Biochemist: Which surface of the target does this binder cover?

Structural biologist: The target is a response regulator from Geminicoccus, or possibly one domain of it. The site spans a helical face with exposed hydrophobic side chains, a neighbouring proline-containing loop and several charged residues. Every structure here is computed rather than measured, as is every verdict on whether binding improves, worsens or holds.

Biochemist: The target sequence is: MLILVVEDEGMVAMAIERALKVAGHRVLGPTDNVEHALRLCEAQRPDVALIDLSLRDGGDGRVIARHLKEQYDTPVFLLTAQAAQARSETHVAWGVVRKPYDTGRLPRLIEFVAEMLRGHQPEPPPDVEIFMLPDHQR

The starting minibinder, 78 residues long, is: MSPELRRAVAELRRLFRAARRRGGLTAAQEQTLLISGDLLNMVDDPDLNFDGDEEAEQLYLDGVRDWVRRLRAILARQ

Structure prediction before any mutation:
């Protein structure tokens, strides 16, 4: 799958990218910048996005998440130390990966997404909180 | 790999081993520890090569040094 990675800490982004590539996926980015992330998505639509909420220089990962939901209905997972901060986005994101997370488990999350997109009902990974997107917004 | 990067990685490895033996870490400290392990695994990859790209190697060195400072802070707090 093609996976957008939005993360402003370069060493974290590198660790995520390695874990996904070793599992046979492709990475769009990684990037630390809202504008660059949006340009990447316009050039090549990702199948799923992993977006850190805390971006440097005033960037807001929620902008990217909302864009992907609105334009492409792309599955989004938010990376955060506090799940409460992510719950404002339950109508946009599929779920949240709480810090601390093991980057080696991210491929299992990607497989869960792939099975969901095929119309299956896989068990969610134990280290991820899944939001239920309602049929009606709000 | 530059001598500076080798020294920084060796320091990261020492601090990682010490921090892994600690209990009572916060969620943020646990994330720092997990990423440190990932960085050490990347350095141990025989295919790691910067191809003479000094900017890429410098960025990697800066990141390793940042994680060294973070692990030092963990060990100093208790």
């Amino acid at each position: 799958m093609l996976i957008l990675v939005v993360e402003d800490e370069g060493m974290v982004a590198m660790a995520i990218e390695r874990a996904l590539k070793v599992a046979g996926h492709r990475v769009l980015g990684p990037t630390d910048n809202v504008e660059h992330a949006l340009r990447l998505c316009e050039a090549q639509r990702p199948d799923v996005a992993l977006i850190d909420l805390s971006l440097r220089d005033g960037g807001d990962g929620r902008v990217i998440a909302r864009h992907l939901k609105e334009q492409y209905d792309t599955p989004v997972f938010l990376l955060t130390a506090q799940a409460a901060q992510a719950r404002s986005e339950t109508h946009v994101a599929w779920g949240v990966v709480r810090k601390p997370y093991d980057t080696g488990r991210l491929p299992r999350l990607i497989e869960f997404v792939a099975e969901m997109l095929r119309g299956h009902q896989p068990e969610p990974p134990p280290d991820v909180e899944i939001f239920m997107l309602p049929d009606h917004q709000r | 790999m530059s001598p500076e990067l080798r020294r920084a990685v060796a320091e990261l490895r020492r601090l990682f081993r010490a921090a892994r033996r600690r209990g009572g870490l916060t969620a943020a400290q646990e994330q720092t520890l997990l990423i440190s392990g990932d960085l050490l695994n990347m350095v141990d990859d025989p295919d790691l090569n910067f191809d003479g790209d000094e900017e890429a190697e410098q960025l990697y060195l800066d990141g390793v040094r940042d994680w060294v400072r973070r692990l030092r802070a963990i060990l100093a707090r208790q």

Call the best design so far the baseline. Would D38M with D45Y be predicted to mature the starting design's affinity?

Structural biologist: No, predicted affinity erodes, and the start remains the baseline. The binder trades two carboxylates, Asp38 in helix 2 and Asp45 in a loop, for larger, more hydrophobic groups. Neither design has a reliable placement on the target, so contacts cannot explain the loss, and neither substitution can be blamed alone.

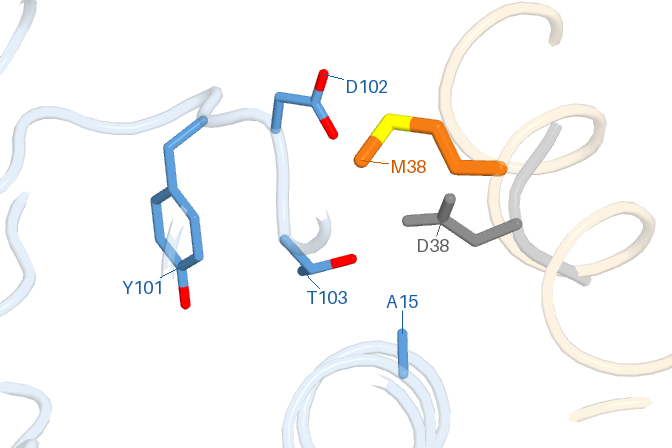
D38M near target Ala15, Tyr101, Asp102 and Thr103, with the old side chain gray, the new one orange and target residues blue. Each close-up shows one of several predicted models, with close polar atoms joined by dashes; some don't hold up in repeat predictions, and the text doesn't count them.

Biochemist: If the baseline acquires A27D and N41E, which way is binding expected to move?

Structural biologist: Upward, most likely, and by a lot. The binder now settles into a defined position, with two new acids on helix 2: Asp27 rests against target Pro100, and Glu41 forms a salt bridge with target Arg18. The substitutions arrive together, so neither gets sole credit. Both carry forward into the new baseline.

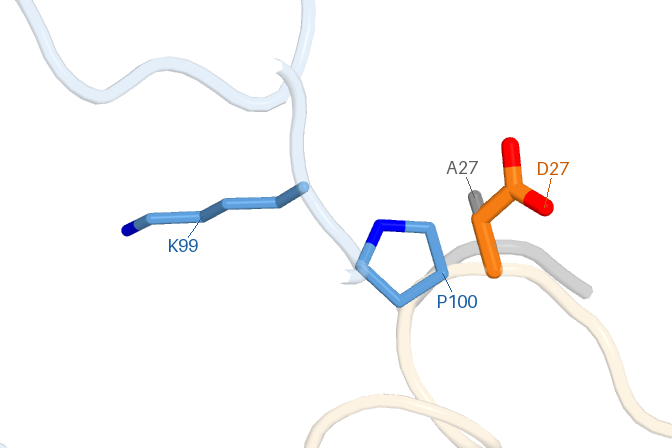
A27D beside target Lys99 and Pro100.

Biochemist: Is the D38T mutant modelled to bind more tightly than that baseline?

Structural biologist: No, modelled binding is essentially unchanged, so Asp38 stays. Threonine, like aspartate, lies against target Ala15 and hydrogen-bonds to target Thr103, while binder Leu34 picks up contact with target Asp102. A short polar side chain seems sufficient here, even without a charge.

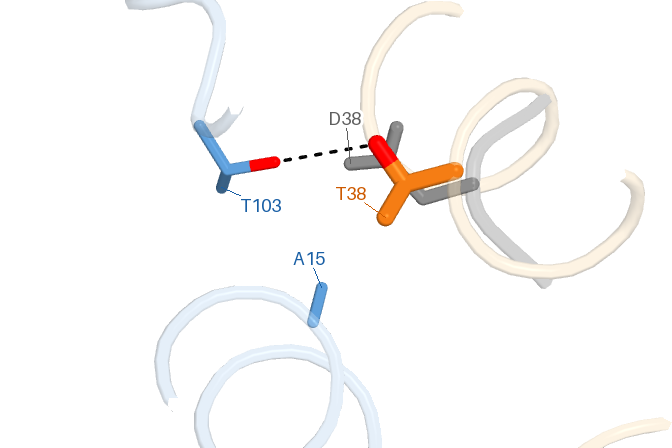
D38T with target Ala15 and Thr103.

Biochemist: Do I35L and G63L together give better predicted affinity?

Structural biologist: No, far poorer, and both are dropped. In the baseline, Ile35 on binder helix 2 sits against target Val12, and Gly63 on helix 3 just grazes target Met11. With both leucines, the binder has no dependable placement. Altered branching at 35 or added bulk at 63 could spoil the fit, but this mutant cannot separate them.

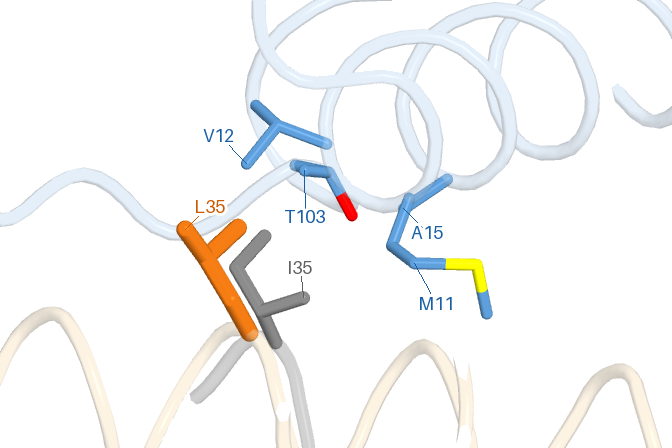
I35L laid onto the earlier design's pose, with target Met11, Val12, Ala15 and Thr103.

Biochemist: Is the Y60F version expected to be a better binder than the baseline?

Structural biologist: Yes, it is predicted to be better, and it becomes the baseline. Either ring, on binder helix 3, contacts target Met11 and Met14, and losing the hydroxyl plausibly suits those nonpolar neighbours. Two contacts also appear elsewhere and may contribute: binder Met42 with target Ala15, and binder Asp45 with target Arg18.

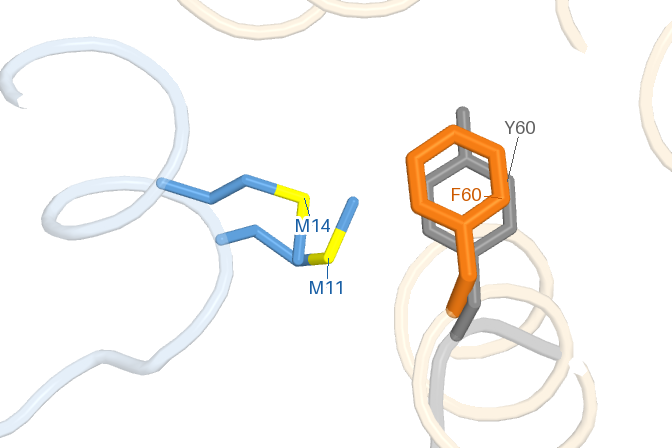
Y60F with target Met11 and Met14.

Biochemist: I'm curious whether L39I leaves the target more firmly bound in the predictions.

Structural biologist: Yes, more firmly as modelled, so Ile39 joins the baseline. Both isomers meet target Met11 from helix 2, and binder Asp45 loses its packing against target Arg18, so the contacts alone don't explain the gain. Isoleucine branches closer to the backbone and may fit the methionine more snugly.

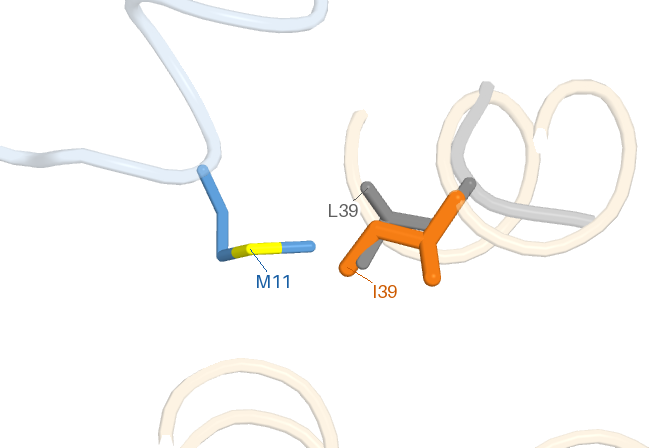
L39I beside target Met11.

Biochemist: Would E30Q count as affinity-maturing in the predictions?

Structural biologist: No, computed affinity stays flat, and Glu30 is retained. Acid and amide both lean on target Pro100 from helix 2, which suggests that this contact needs no charge. Elsewhere, a close approach between the negative charges of binder Asp38 and target Asp102 disappears, without evident benefit.

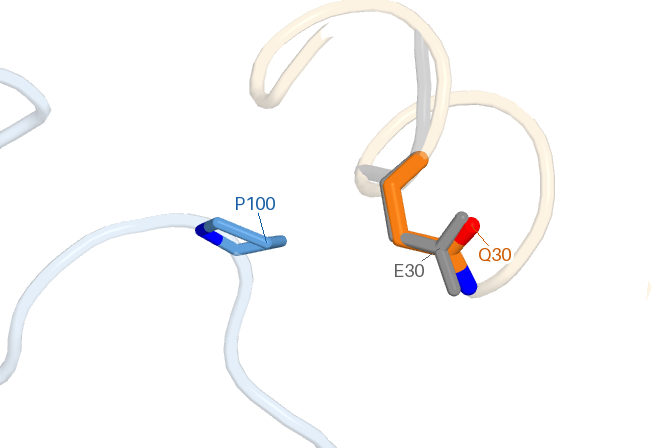
E30Q beside target Pro100.

Biochemist: Suppose the baseline acquires F60M. Where would predicted binding go?

Structural biologist: Downward, most likely, so the binder keeps Phe60. Methionine still reaches target Met11 and Met14. With the partners unchanged, my inference is that a flat, rigid ring offers them a better surface than a flexible chain does, particularly when the ring carries no hydroxyl.

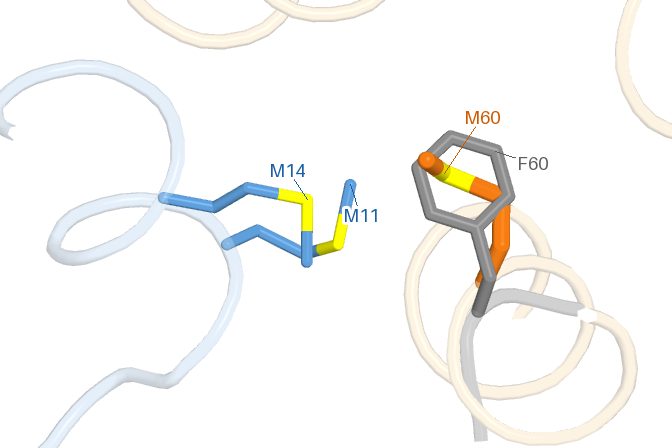
F60M with target Met11 and Met14.

Biochemist: Is D38M, on its own, predicted to bind more tightly than the baseline?

Structural biologist: No, predicted binding is far weaker, and the mutant is set aside. Binder Asp38 nestles against target Ala15 and hydrogen-bonds to target Thr103, despite the like charge of target Asp102 nearby. Methionine loses that bond and only skims target Ala15, Thr103 and Gly104. Removing the possible repulsion apparently cannot make up for losing a compact polar fit.

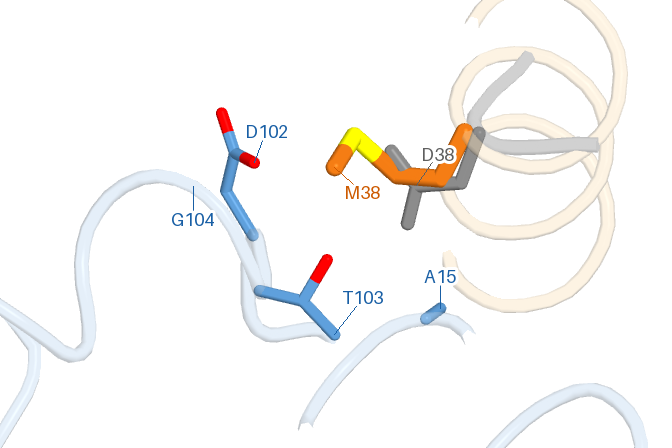
D38M with target Ala15, Asp102, Thr103 and Gly104.

Biochemist: Does D38Q give better computed affinity?

Structural biologist: No, computed affinity is poorer, and Asp38 stays. Glutamine hydrogen-bonds to both Asp102 and Thr103 of the target, but gives up the packing against target Ala15. Even a new contact between binder Leu34 and target Tyr101 doesn't compensate. Side-chain length seems to matter here alongside hydrogen bonding.

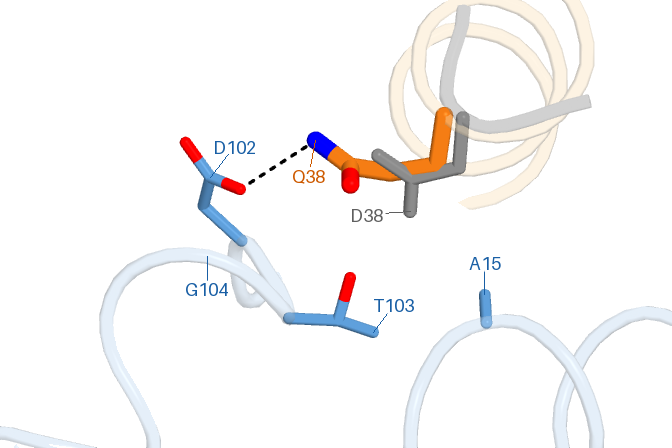
D38Q with target Ala15, Asp102, Thr103 and Gly104.

Biochemist: Should we expect the E41D version to be a better binder?

Structural biologist: No, the two are predicted to be on par, so Glu41 remains. Aspartate is one methylene shorter, and the salt bridge to target Arg18 dwindles to a glancing contact. That bridge evidently contributes less than its appearance suggests.

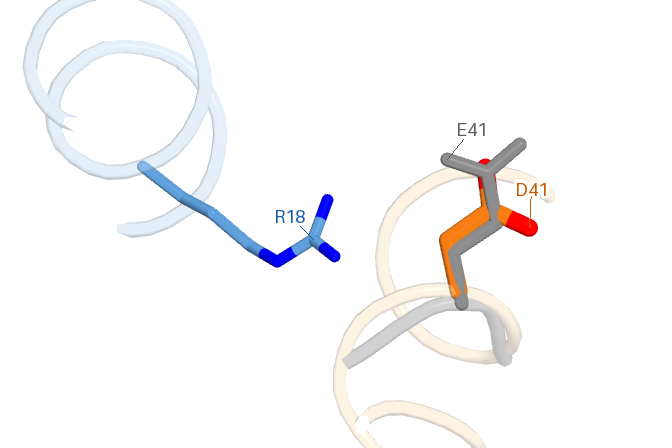
E41D beside target Arg18.

Biochemist: And does E41R leave the target more firmly held in the model?

Structural biologist: No, about as firmly in the model, and the baseline stands. The binder's arginine only brushes target Arg18, and the salt bridge is gone. Reversing the charge might seem costly, but a long, flexible side chain can perhaps keep its charged end in solvent.

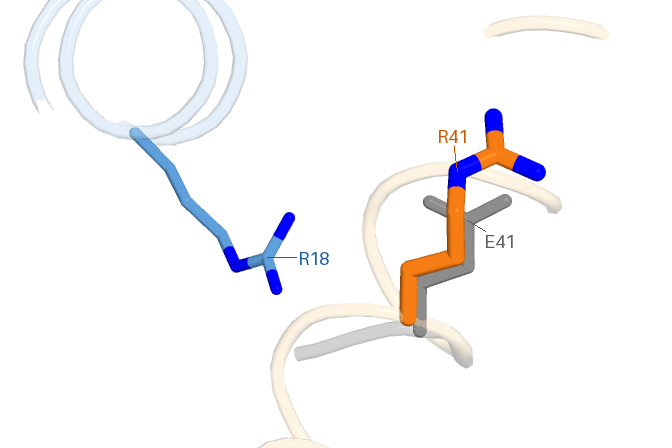
E41R beside target Arg18.

Biochemist: Would Q31R be expected to mature affinity?

Structural biologist: No, it sharply erodes predicted affinity and is discarded. Gln31, on binder helix 2, fits against target Pro100 and Tyr101 and hydrogen-bonds to the Tyr101 backbone. With arginine, no trustworthy arrangement of the complex emerges. The longer, charged side chain probably cannot reproduce the amide's fit against that loop.

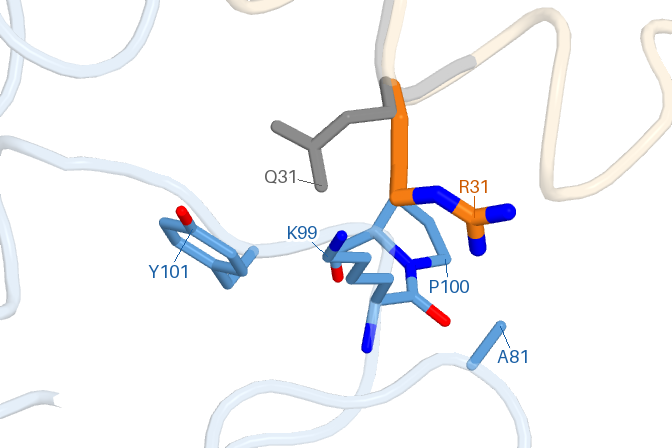
Q31R laid onto the earlier design's pose, with target Ala81, Lys99, Pro100 and Tyr101.

Biochemist: If the baseline takes on E41Y, which way does modelled binding move?

Structural biologist: Most likely downward, so Glu41 is kept. Tyrosine replaces the salt bridge with marginal contact to target Arg18. Aspartate and arginine lose the same bridge without penalty, so that cannot be the whole explanation. A bulky aromatic ring may suit this spot less well than a charged, readily hydrated group.

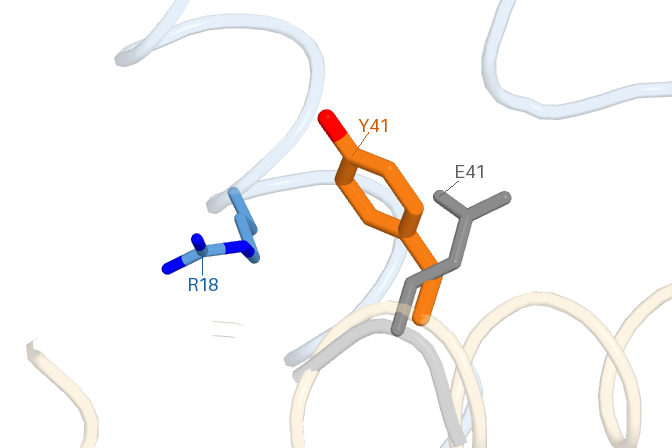
E41Y beside target Arg18.

Biochemist: Does the I35V mutant bind more tightly in the predictions?

Structural biologist: No, predicted binding is weaker, and Ile35 stays. Valine preserves both the branching near the backbone and the contact with target Val12, but has one carbon fewer. It presumably fills this hydrophobic space less completely.

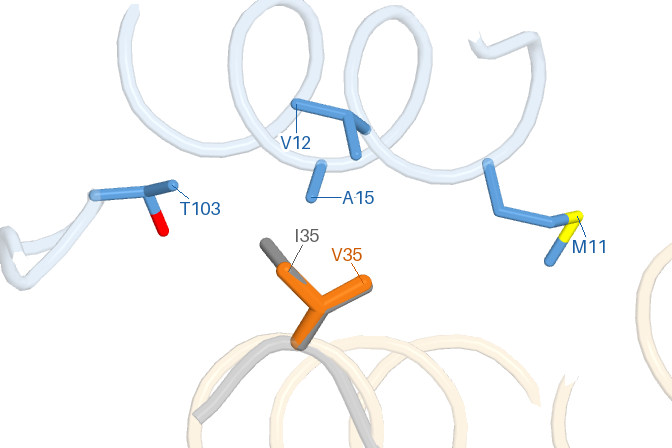
I35V with target Met11, Val12, Ala15 and Thr103.

Biochemist: Does Q31N give better expected affinity than the baseline has?

Structural biologist: No, expected affinity is far poorer, so Gln31 is retained. Asparagine still touches target Pro100, but loses both the packing against target Tyr101 and the hydrogen bond to its backbone. The amide is the same and the chain is shorter, which points to reach as the requirement.

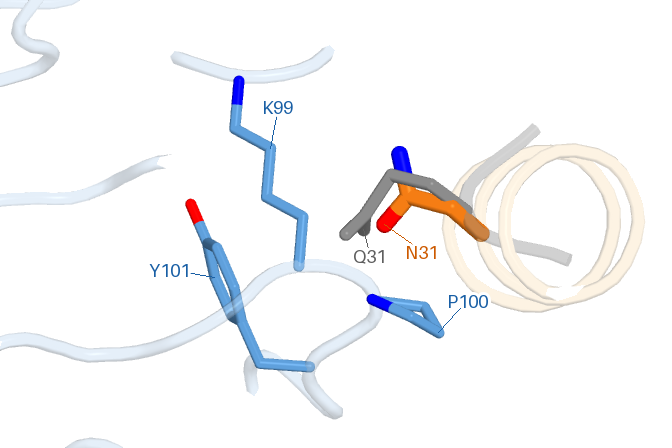
Q31N with target Lys99, Pro100 and Tyr101.

Biochemist: Is the D38I version predicted to be a better binder?

Structural biologist: No, it is predicted to be a far poorer one, and the baseline is unchanged. Where Asp38 engages target Ala15 and Thr103, the isoleucine mutant cannot be placed with any certainty. Threonine also branches near the backbone and is tolerated in an earlier baseline, so the likelier problems are extra bulk and the missing polar group.

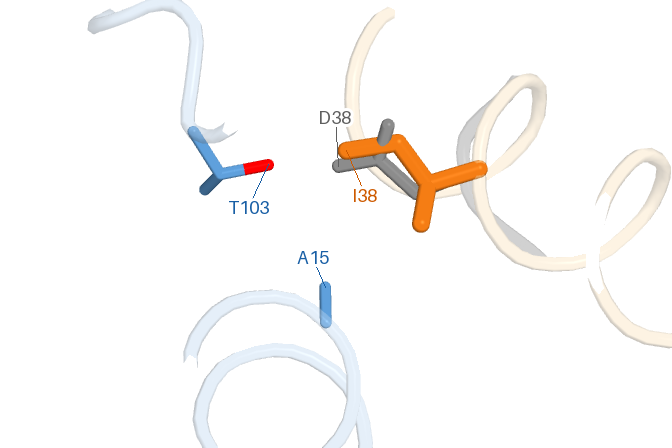
D38I with target Ala15 and Thr103.

Biochemist: Which design comes out best overall?

Structural biologist: The one carrying A27D, N41E, Y60F and L39I. It is predicted to bind far better than the start, and its interface is modelled with confidence. Its sequence is: MSPELRRAVAELRRLFRAARRRGGLTDAQEQTLLISGDILEMVDDPDLNFDGDEEAEQLFLDGVRDWVRRLRAILARQ

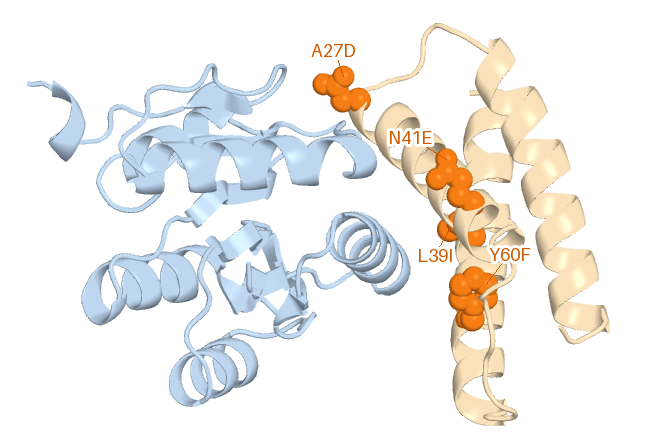
The whole final complex, with the target pale blue, the binder pale orange and side chains that differ from the start as orange spheres.

Biochemist: So what does this target want from a binder?

Structural biologist: The predictions favor closely fitted hydrophobic side chains over target Met11, Val12 and Met14. On the binder, that means isoleucine over valine at 35, isoleucine over leucine at 39, and phenylalanine over tyrosine or methionine at 60. Binder Met42 and Trp67 also cover this patch, although no mutant tests them.

They also favor two polar contacts of the proper length. Binder Gln31 reaches the backbone of target Tyr101, and a short hydrogen-bonding residue at 38, aspartate or threonine, meets target Thr103 while staying against target Ala15. Binder Asp27, Glu30 and Leu34 gather around target Pro100, with glutamine serving equally at 30.

Charge pairing looks less decisive where it is varied: binder position 41 accepts glutamate, aspartate or arginine. The salt bridges from binder Asp45 to target Arg18 and from binder Arg70 to target Glu9 are not tested in isolation.

On the binder, the predictions argue against asparagine or arginine at 31, long or hydrophobic side chains at 38, tyrosine at 41, and leucines at 35 and 63 together. Keeping a residue's chemical class is not enough at 31 or 35, where removing a single carbon lowers predicted affinity.